Our target is a DUF732 domain-containing protein from Streptomyces, or possibly one domain of it. The site is a mostly helical surface, rich in arginine and asparagine, beside a loop of glycines and serines.

Here is the target: MSTIPSPDAGQTKTLTDALSTIKPELAEDEQRAVNRARNVCKDVQDGKDEATVTTNAVERFSGGSAGELTEAQGAEIVKAVKSAFCA

And here is our starting design, a 91-residue minibinder: MKELIKEFKKLLKNVDPNDALFIIEKIMDLIKEGVPADKAEKKLMRLVRTFEPKQQKAFRKFVKAFVKEYKKMAPKELLKVLKKLYKEVQQ

Predicted structure:
């Protein structure tokens, strides 16, 4: 998507630091974390409601070493994405 | 196998490459975790519902093609194909 922001190096560090605080496994692979964060950003920019954005963030970041995430963790992920590069 | 690649090419025409990369990553994770084909299909179809409605048809077709191959072939061979597709999109 040509309109979805891509984080620069500083924004990427901000994002991965925030994700690691939520759960270290979320930032194990920087490129995957960025791709997943950009998918969350797309939901935000599409104007989806907060509950939908949060539920989707849980789905996008859950799995693998991270396991099942909570809705609270999903909300923190959305906050991290918005703060880092998706204002 | 040819059907899987065909559906992947159709997927790329209908969705952002980053979305296609994302679904491939999820599929590879499921195979590595040893998730049974029917359970993997349920998980992937839930994920498909998180995309734009007009993109969902292409995603569903790709997922069904994957599940069909996953039921037939060794996981290692399917992973090799998926890794190749992933690398081609990144370039």
């Amino acid at each position: 998507m040509s309109t979805i922001p891509s984080p620069d190096a500083g924004q990427t560090k901000t994002l991965t630091d925030a994700l690691s605080t939520i759960k270290p496994e979320l930032a194990e692979d920087e490129q995957r974390a960025v791709n997943r964060a950009r998918n969350v950003c797309k939901d935000v920019q599409d104007g989806k409601d907060e509950a939908t954005v949060t539920t989707n963030a849980v789905e996008r970041f859950s799995g693998g070493s991270a396991g099942e995430l909570t809705e609270a963790q999903g909300a923190e992920i959305v906050k991290a994405v918005k703060s880092a590069f998706c204002a | 196998m040819k059907e899987l690649i065909k559906e992947f090419k159709k997927l790329l025409k209908n969705v952002d490459p980053n979305d296609a990369l994302f679904i491939i990553e999820k599929i590879m994770d499921l195979i590595k975790e040893g998730v049974p084909a029917d359970k993997a299909e349920k998980k992937l179809m839930r994920l498909v519902r998180t995309f734009e409605p007009k993109q969902q048809k292409a995603f569903r077709k790709f997922v069904k093609a994957f599940v069909k191959e996953y039921k037939k072939m060794a996981p290692k061979e399917l992973l090799k194909v998926l890794k190749k597709l992933y690398k081609e999109v990144q370039q």

Every structure and binding outcome here is computed, and none is measured. We compare each mutant with the template, meaning the best design so far. Edits are always to the binder.

We begin with F22->S + T50->R. F22, on helix 2, lies against target R36 and R60, and T50, on helix 3, touches target N56, E59 and R60. The mutant is predicted to associate less readily than the template. It has no reliable pose, so we cannot explain the loss through contacts or blame either edit alone.

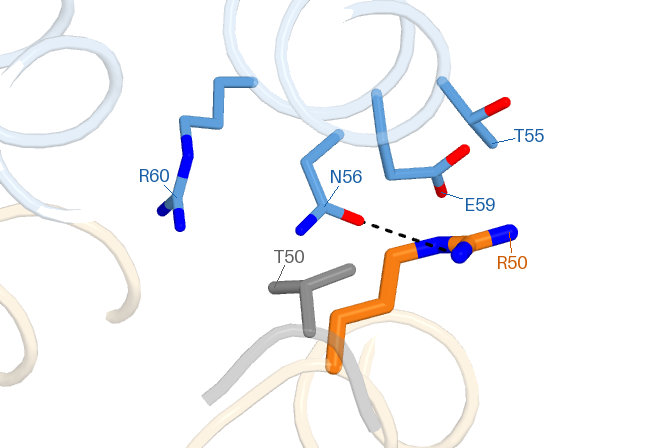
T50->R near target N56, E59 and R60, with the old side chain gray, the new one orange and target residues blue. Throughout, dashed lines are the polar contacts of just the one model drawn; the text follows the consensus of the predictions, so the two can differ.

Next is L21->I + F22->I. L21 has no steady contact, while F22 rests on target R36 and R60. For predicted binding, the pair is highly beneficial, and it becomes the template. I21 grazes target N35, I22 sits against N35 and R36, and binder D19 gains a hydrogen bond to target N39. Perhaps helix 2 now seats better, though we cannot yet divide the credit.

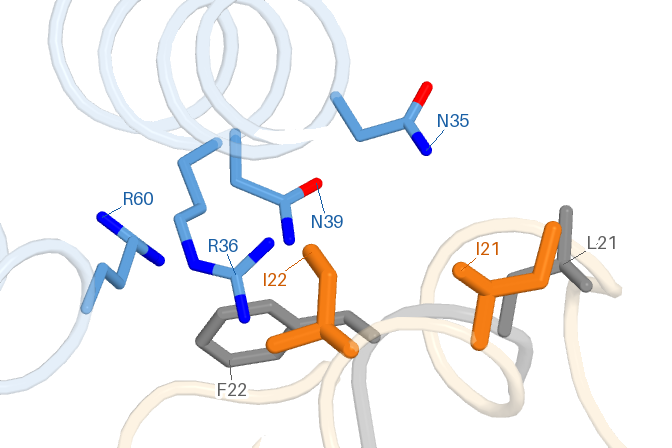
L21->I + F22->I beside target N35, R36, N39 and R60.

Now take D29->S + E52->I. D29 forms a salt bridge with target R32 and touches G64. E52, in a loop, pairs with target K42 but lies near the like-charged D46. So edited, the binder is expected to bind far less strongly. No dependable pose emerges. Removing two acids that face a basic surface is a plausible cause.

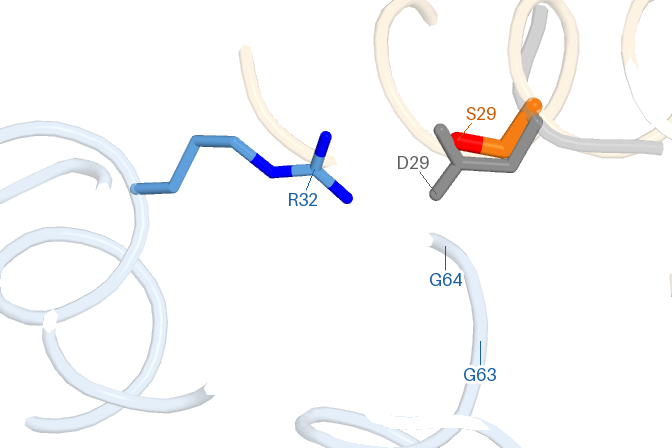
D29->S, laid onto the earlier design's pose, with target R32, G63 and G64.

I21->V shortens a side chain that only brushes target N35. This mutant is modelled as associating less readily. Valine actually settles against N35, so the contacts don't explain the loss.

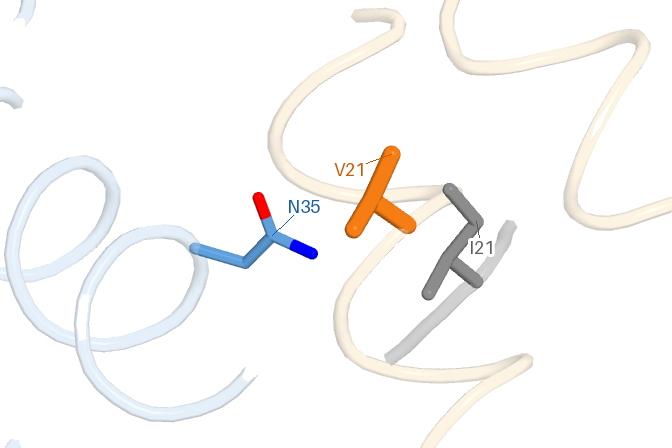
I21->V next to target N35.

In N18->S + R46->N, we change a helix 2 residue that skims target N35 and R38, and a helix 3 residue salt-bridged to target E59. The computed effect on binding is beneficial, and both edits carry forward. S18 hydrogen-bonds to target N39 through backbone and side chain, binder D19 gains a salt bridge to target K42, and N46 hardly reaches E59. The small serine may let the start of helix 2 draw closer, but neither edit is tested alone.

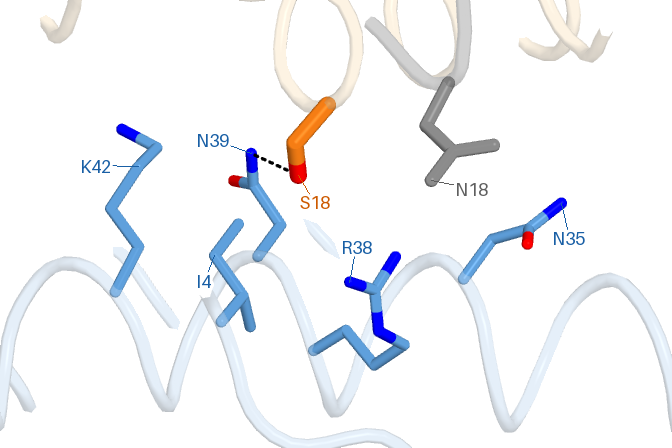
N18->S among target N35, R38, N39 and K42.

Consider D19->E + K26->A, both on helix 2. D19 holds target N39 and K42, and K26 hydrogen-bonds to the target backbone at E59, R60 and S62. With these edits, we expect weaker binding. E19 scarcely meets its partners, A26 only grazes target R36, and binder S18 loses its bonds to N39. Either edit could be responsible.

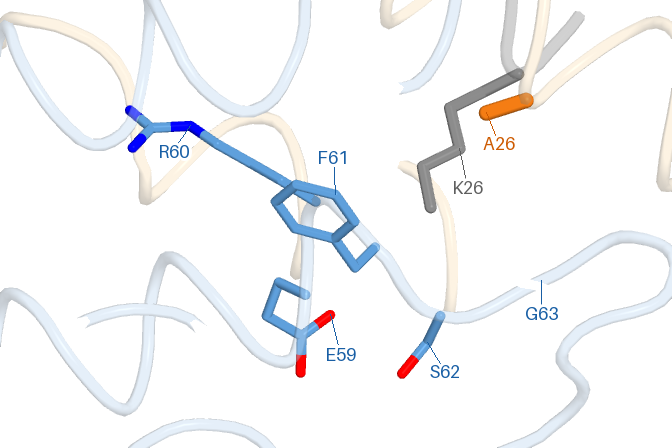
K26->A beside target E59 through G63.

D19->E + K61->R combines the same edit facing target N39 and K42 with one on helix 4, where K61 has no steady partner. Predicted association is far poorer than the template's. R61 also stays clear of the target, while E19 makes only glancing contact. Suspicion therefore falls on position 19, though the pair cannot prove it.

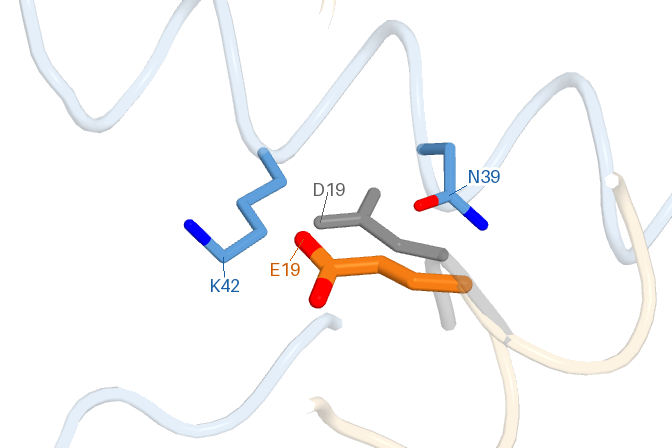
D19->E with target N39 and K42.

K32->E reverses a charge on helix 2, where the binder's lysine sits near the target's R32. The edit is predicted to benefit binding, and it joins the template. E32 makes no lasting contact, so the likely gain is relief from repulsion. A residue can matter without forming any bond.

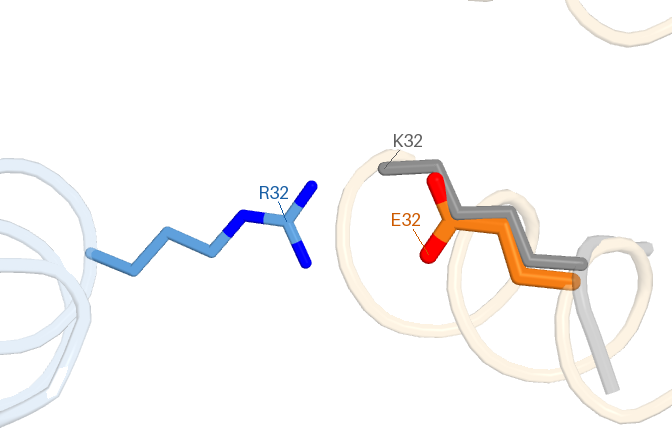
Binder K32->E near target R32.

I22->F restores the original ring where isoleucine nestles against target R36, N39 and R60. The edited binder is expected to bind much less strongly, and it cannot be placed with confidence. This single change supports a role for I22 in the earlier gain. A compact, branched side chain probably fits where a ring is too bulky.

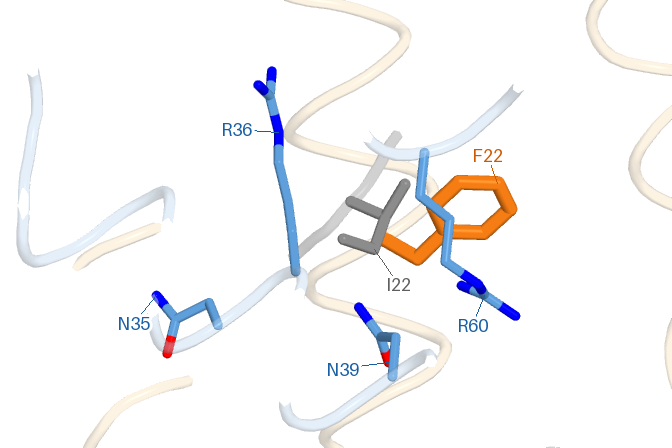
I22->F amid target N35, R36, N39 and R60.

E25->Q neutralizes a helix 2 residue that leans on target R32, hydrogen-bonds to N35 and forms a salt bridge with R36. The mutant is computed to associate less readily. Glutamine keeps the R32 and N35 contacts and adds a bond to the R32 backbone, but loses the salt bridge. Since the shape is nearly unchanged, charge seems to be what counts.

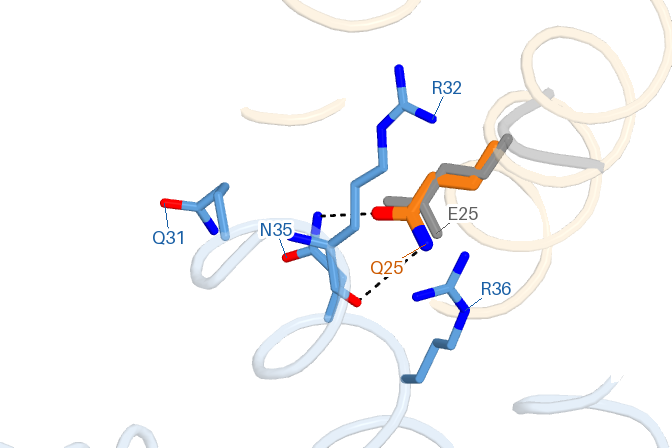
E25->Q with target Q31, R32, N35 and R36.

Farther along helix 2, E33->R replaces an acid that hydrogen-bonds to the backbone of target G64. For modelled binding, this is very harmful. Arginine lies against target G64 and S65 without that bond, and binder I22 and K26 lose their packing against target R60. Extra positive charge probably sits badly beside this arginine-rich site.

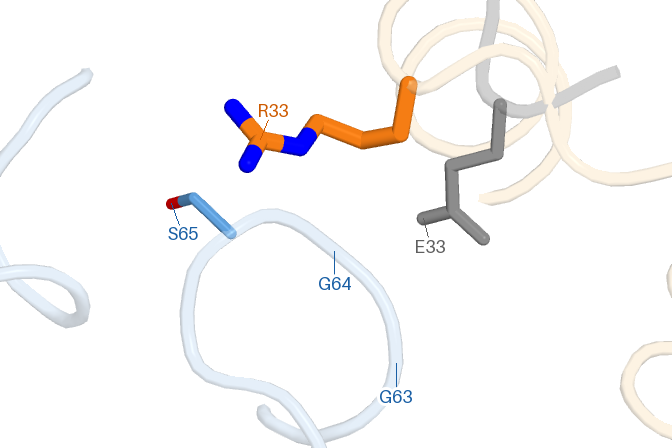
E33->R at target G63, G64 and S65.

D19->A removes the carboxylate that links target N39 and K42. We expect this binder to hold far less strongly. Alanine just brushes N39, and the binder's neighboring D16, S18 and I21 each lose a contact. The aspartate appears to anchor this whole end of the helix.

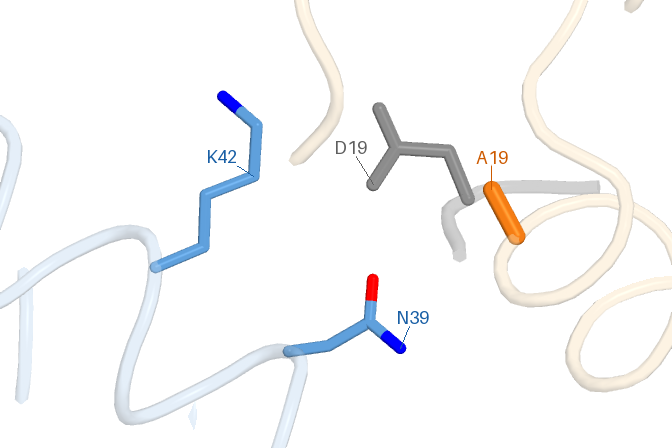
D19->A facing target N39 and K42.

With K26->F, we swap out the lysine bonded to the target backbone at E59, R60 and S62. The mutant is predicted to associate far less readily. The ring rests on target R36 and R60 but cannot donate hydrogen bonds. Backbone carbonyls suit a lysine's ammonium group, and packing apparently cannot replace that interaction.

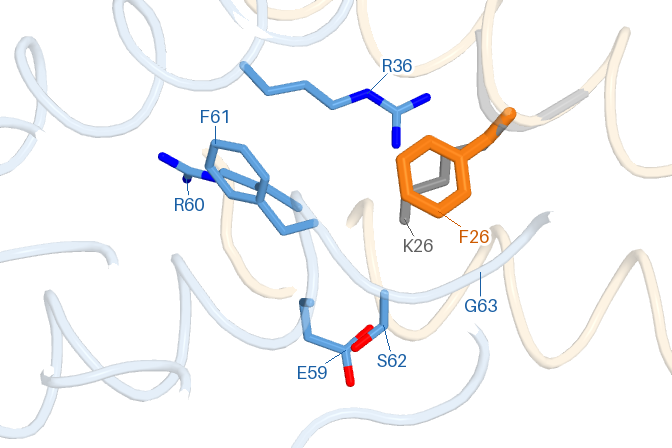
K26->F near target R36, E59, R60 and S62.

E33->W returns us to the glutamate bonded to target G64. For predicted binding, the edit is essentially inconsequential, and the template stays. Tryptophan lies on target G64 and S65, as arginine did. That suggests arginine's problem is its charge, more than its bulk or the missing hydrogen bond.

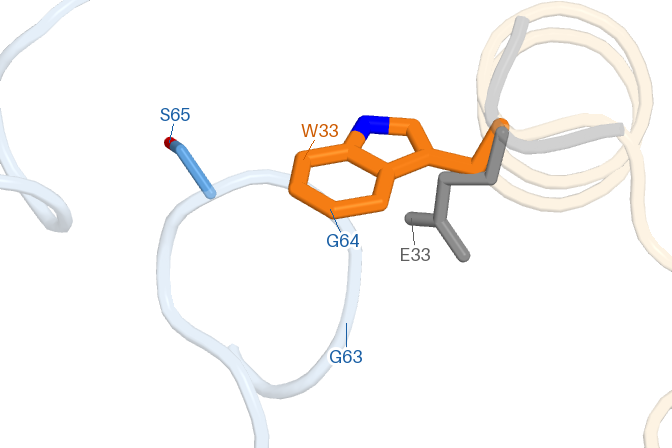
E33->W alongside target G63, G64 and S65.

D29->E lengthens the acid that now pairs with target R32 and R36. The binder is expected to bind about as strongly, so we keep the template. E29 retains the R36 bridge, gives up R32 and reaches target G64 and S65, while binder S18 trades target N39 for K42. With the charge preserved, gains and losses seem to cancel.

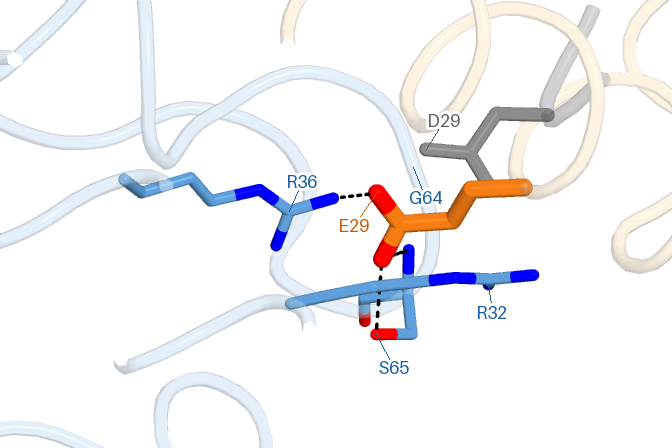
D29->E with target R32, R36, G64 and S65.

E25->S shrinks the residue spanning target R32, N35 and R36. This mutant is modelled as associating less readily. Serine hydrogen-bonds to both arginines but offers no salt bridge. As with glutamine, neutral hydrogen bonds appear to be an incomplete substitute for an acid.

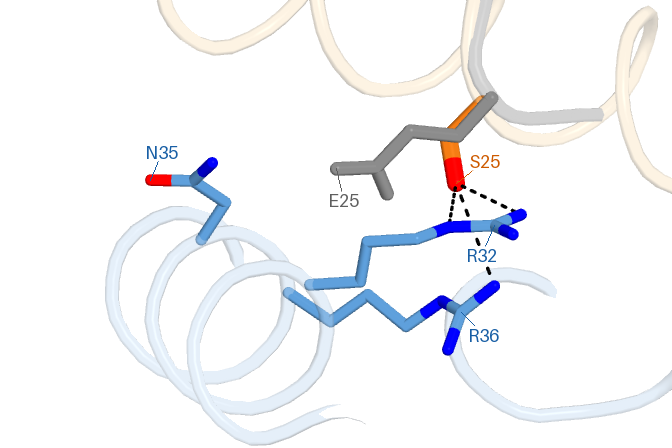
E25->S beside target R32, N35 and R36.

D19->E, now alone, adds one methylene to the side chain joining target N39 and K42. The computed effect on binding is very harmful. Glutamate keeps the K42 salt bridge but loses the hydrogen bond to N39, and binder S18 loses one to N39 too. Here charge is apparently insufficient without aspartate's shorter reach.

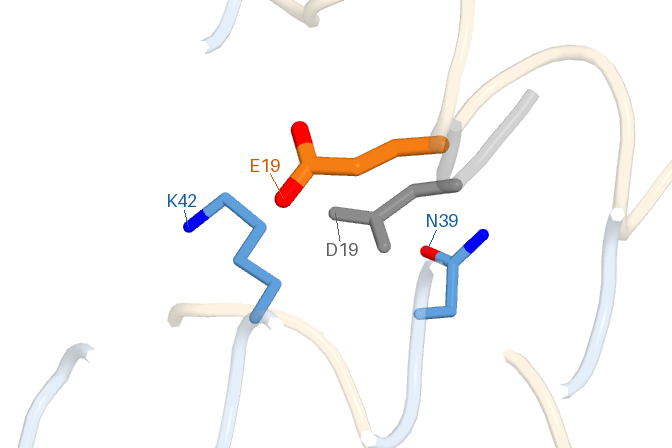
D19->E next to target N39 and K42.

The best design, then, carries N18->S + L21->I + F22->I + K32->E + R46->N, and is predicted to bind far better than the start, with a confidently modelled interface.

Here is its sequence: MKELIKEFKKLLKNVDPSDAIIIIEKIMDLIEEGVPADKAEKKLMNLVRTFEPKQQKAFRKFVKAFVKEYKKMAPKELLKVLKKLYKEVQQ

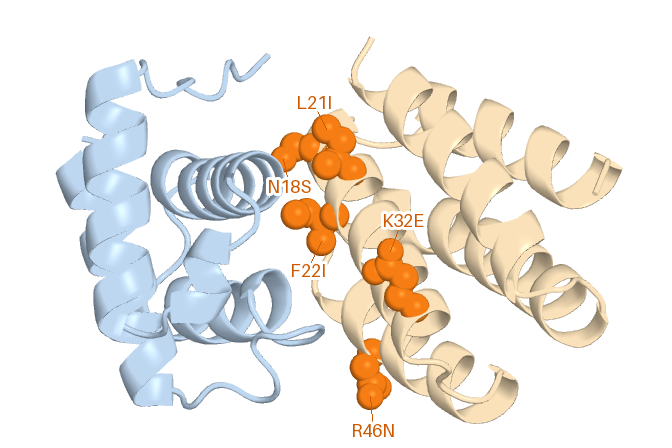
The whole final complex, with the target pale blue, the binder pale orange and side chains that differ from the start as orange spheres.

So what does this target want? The predictions favor an interface carried by binder helix 2. At its start, they favor aspartate specifically at 19, reaching target N39 and K42. Serine at 18 joins that network, though its benefit is seen only together with N46. Isoleucine is preferred to valine at 21, beside target N35, and strongly preferred to phenylalanine at 22, against target R36, N39 and R60.

Farther along, they favor glutamate at 25 and either acid at 29, facing target R32 and R36, with lysine at 26 to bond to the target backbone around R60. Binder position 32 does better acidic than basic, and 33 accepts glutamate or tryptophan. What they advise against is a phenyl ring at 22 or 26, a longer or uncharged residue at 19, a neutral one at 25, and positive charge at 32 or 33.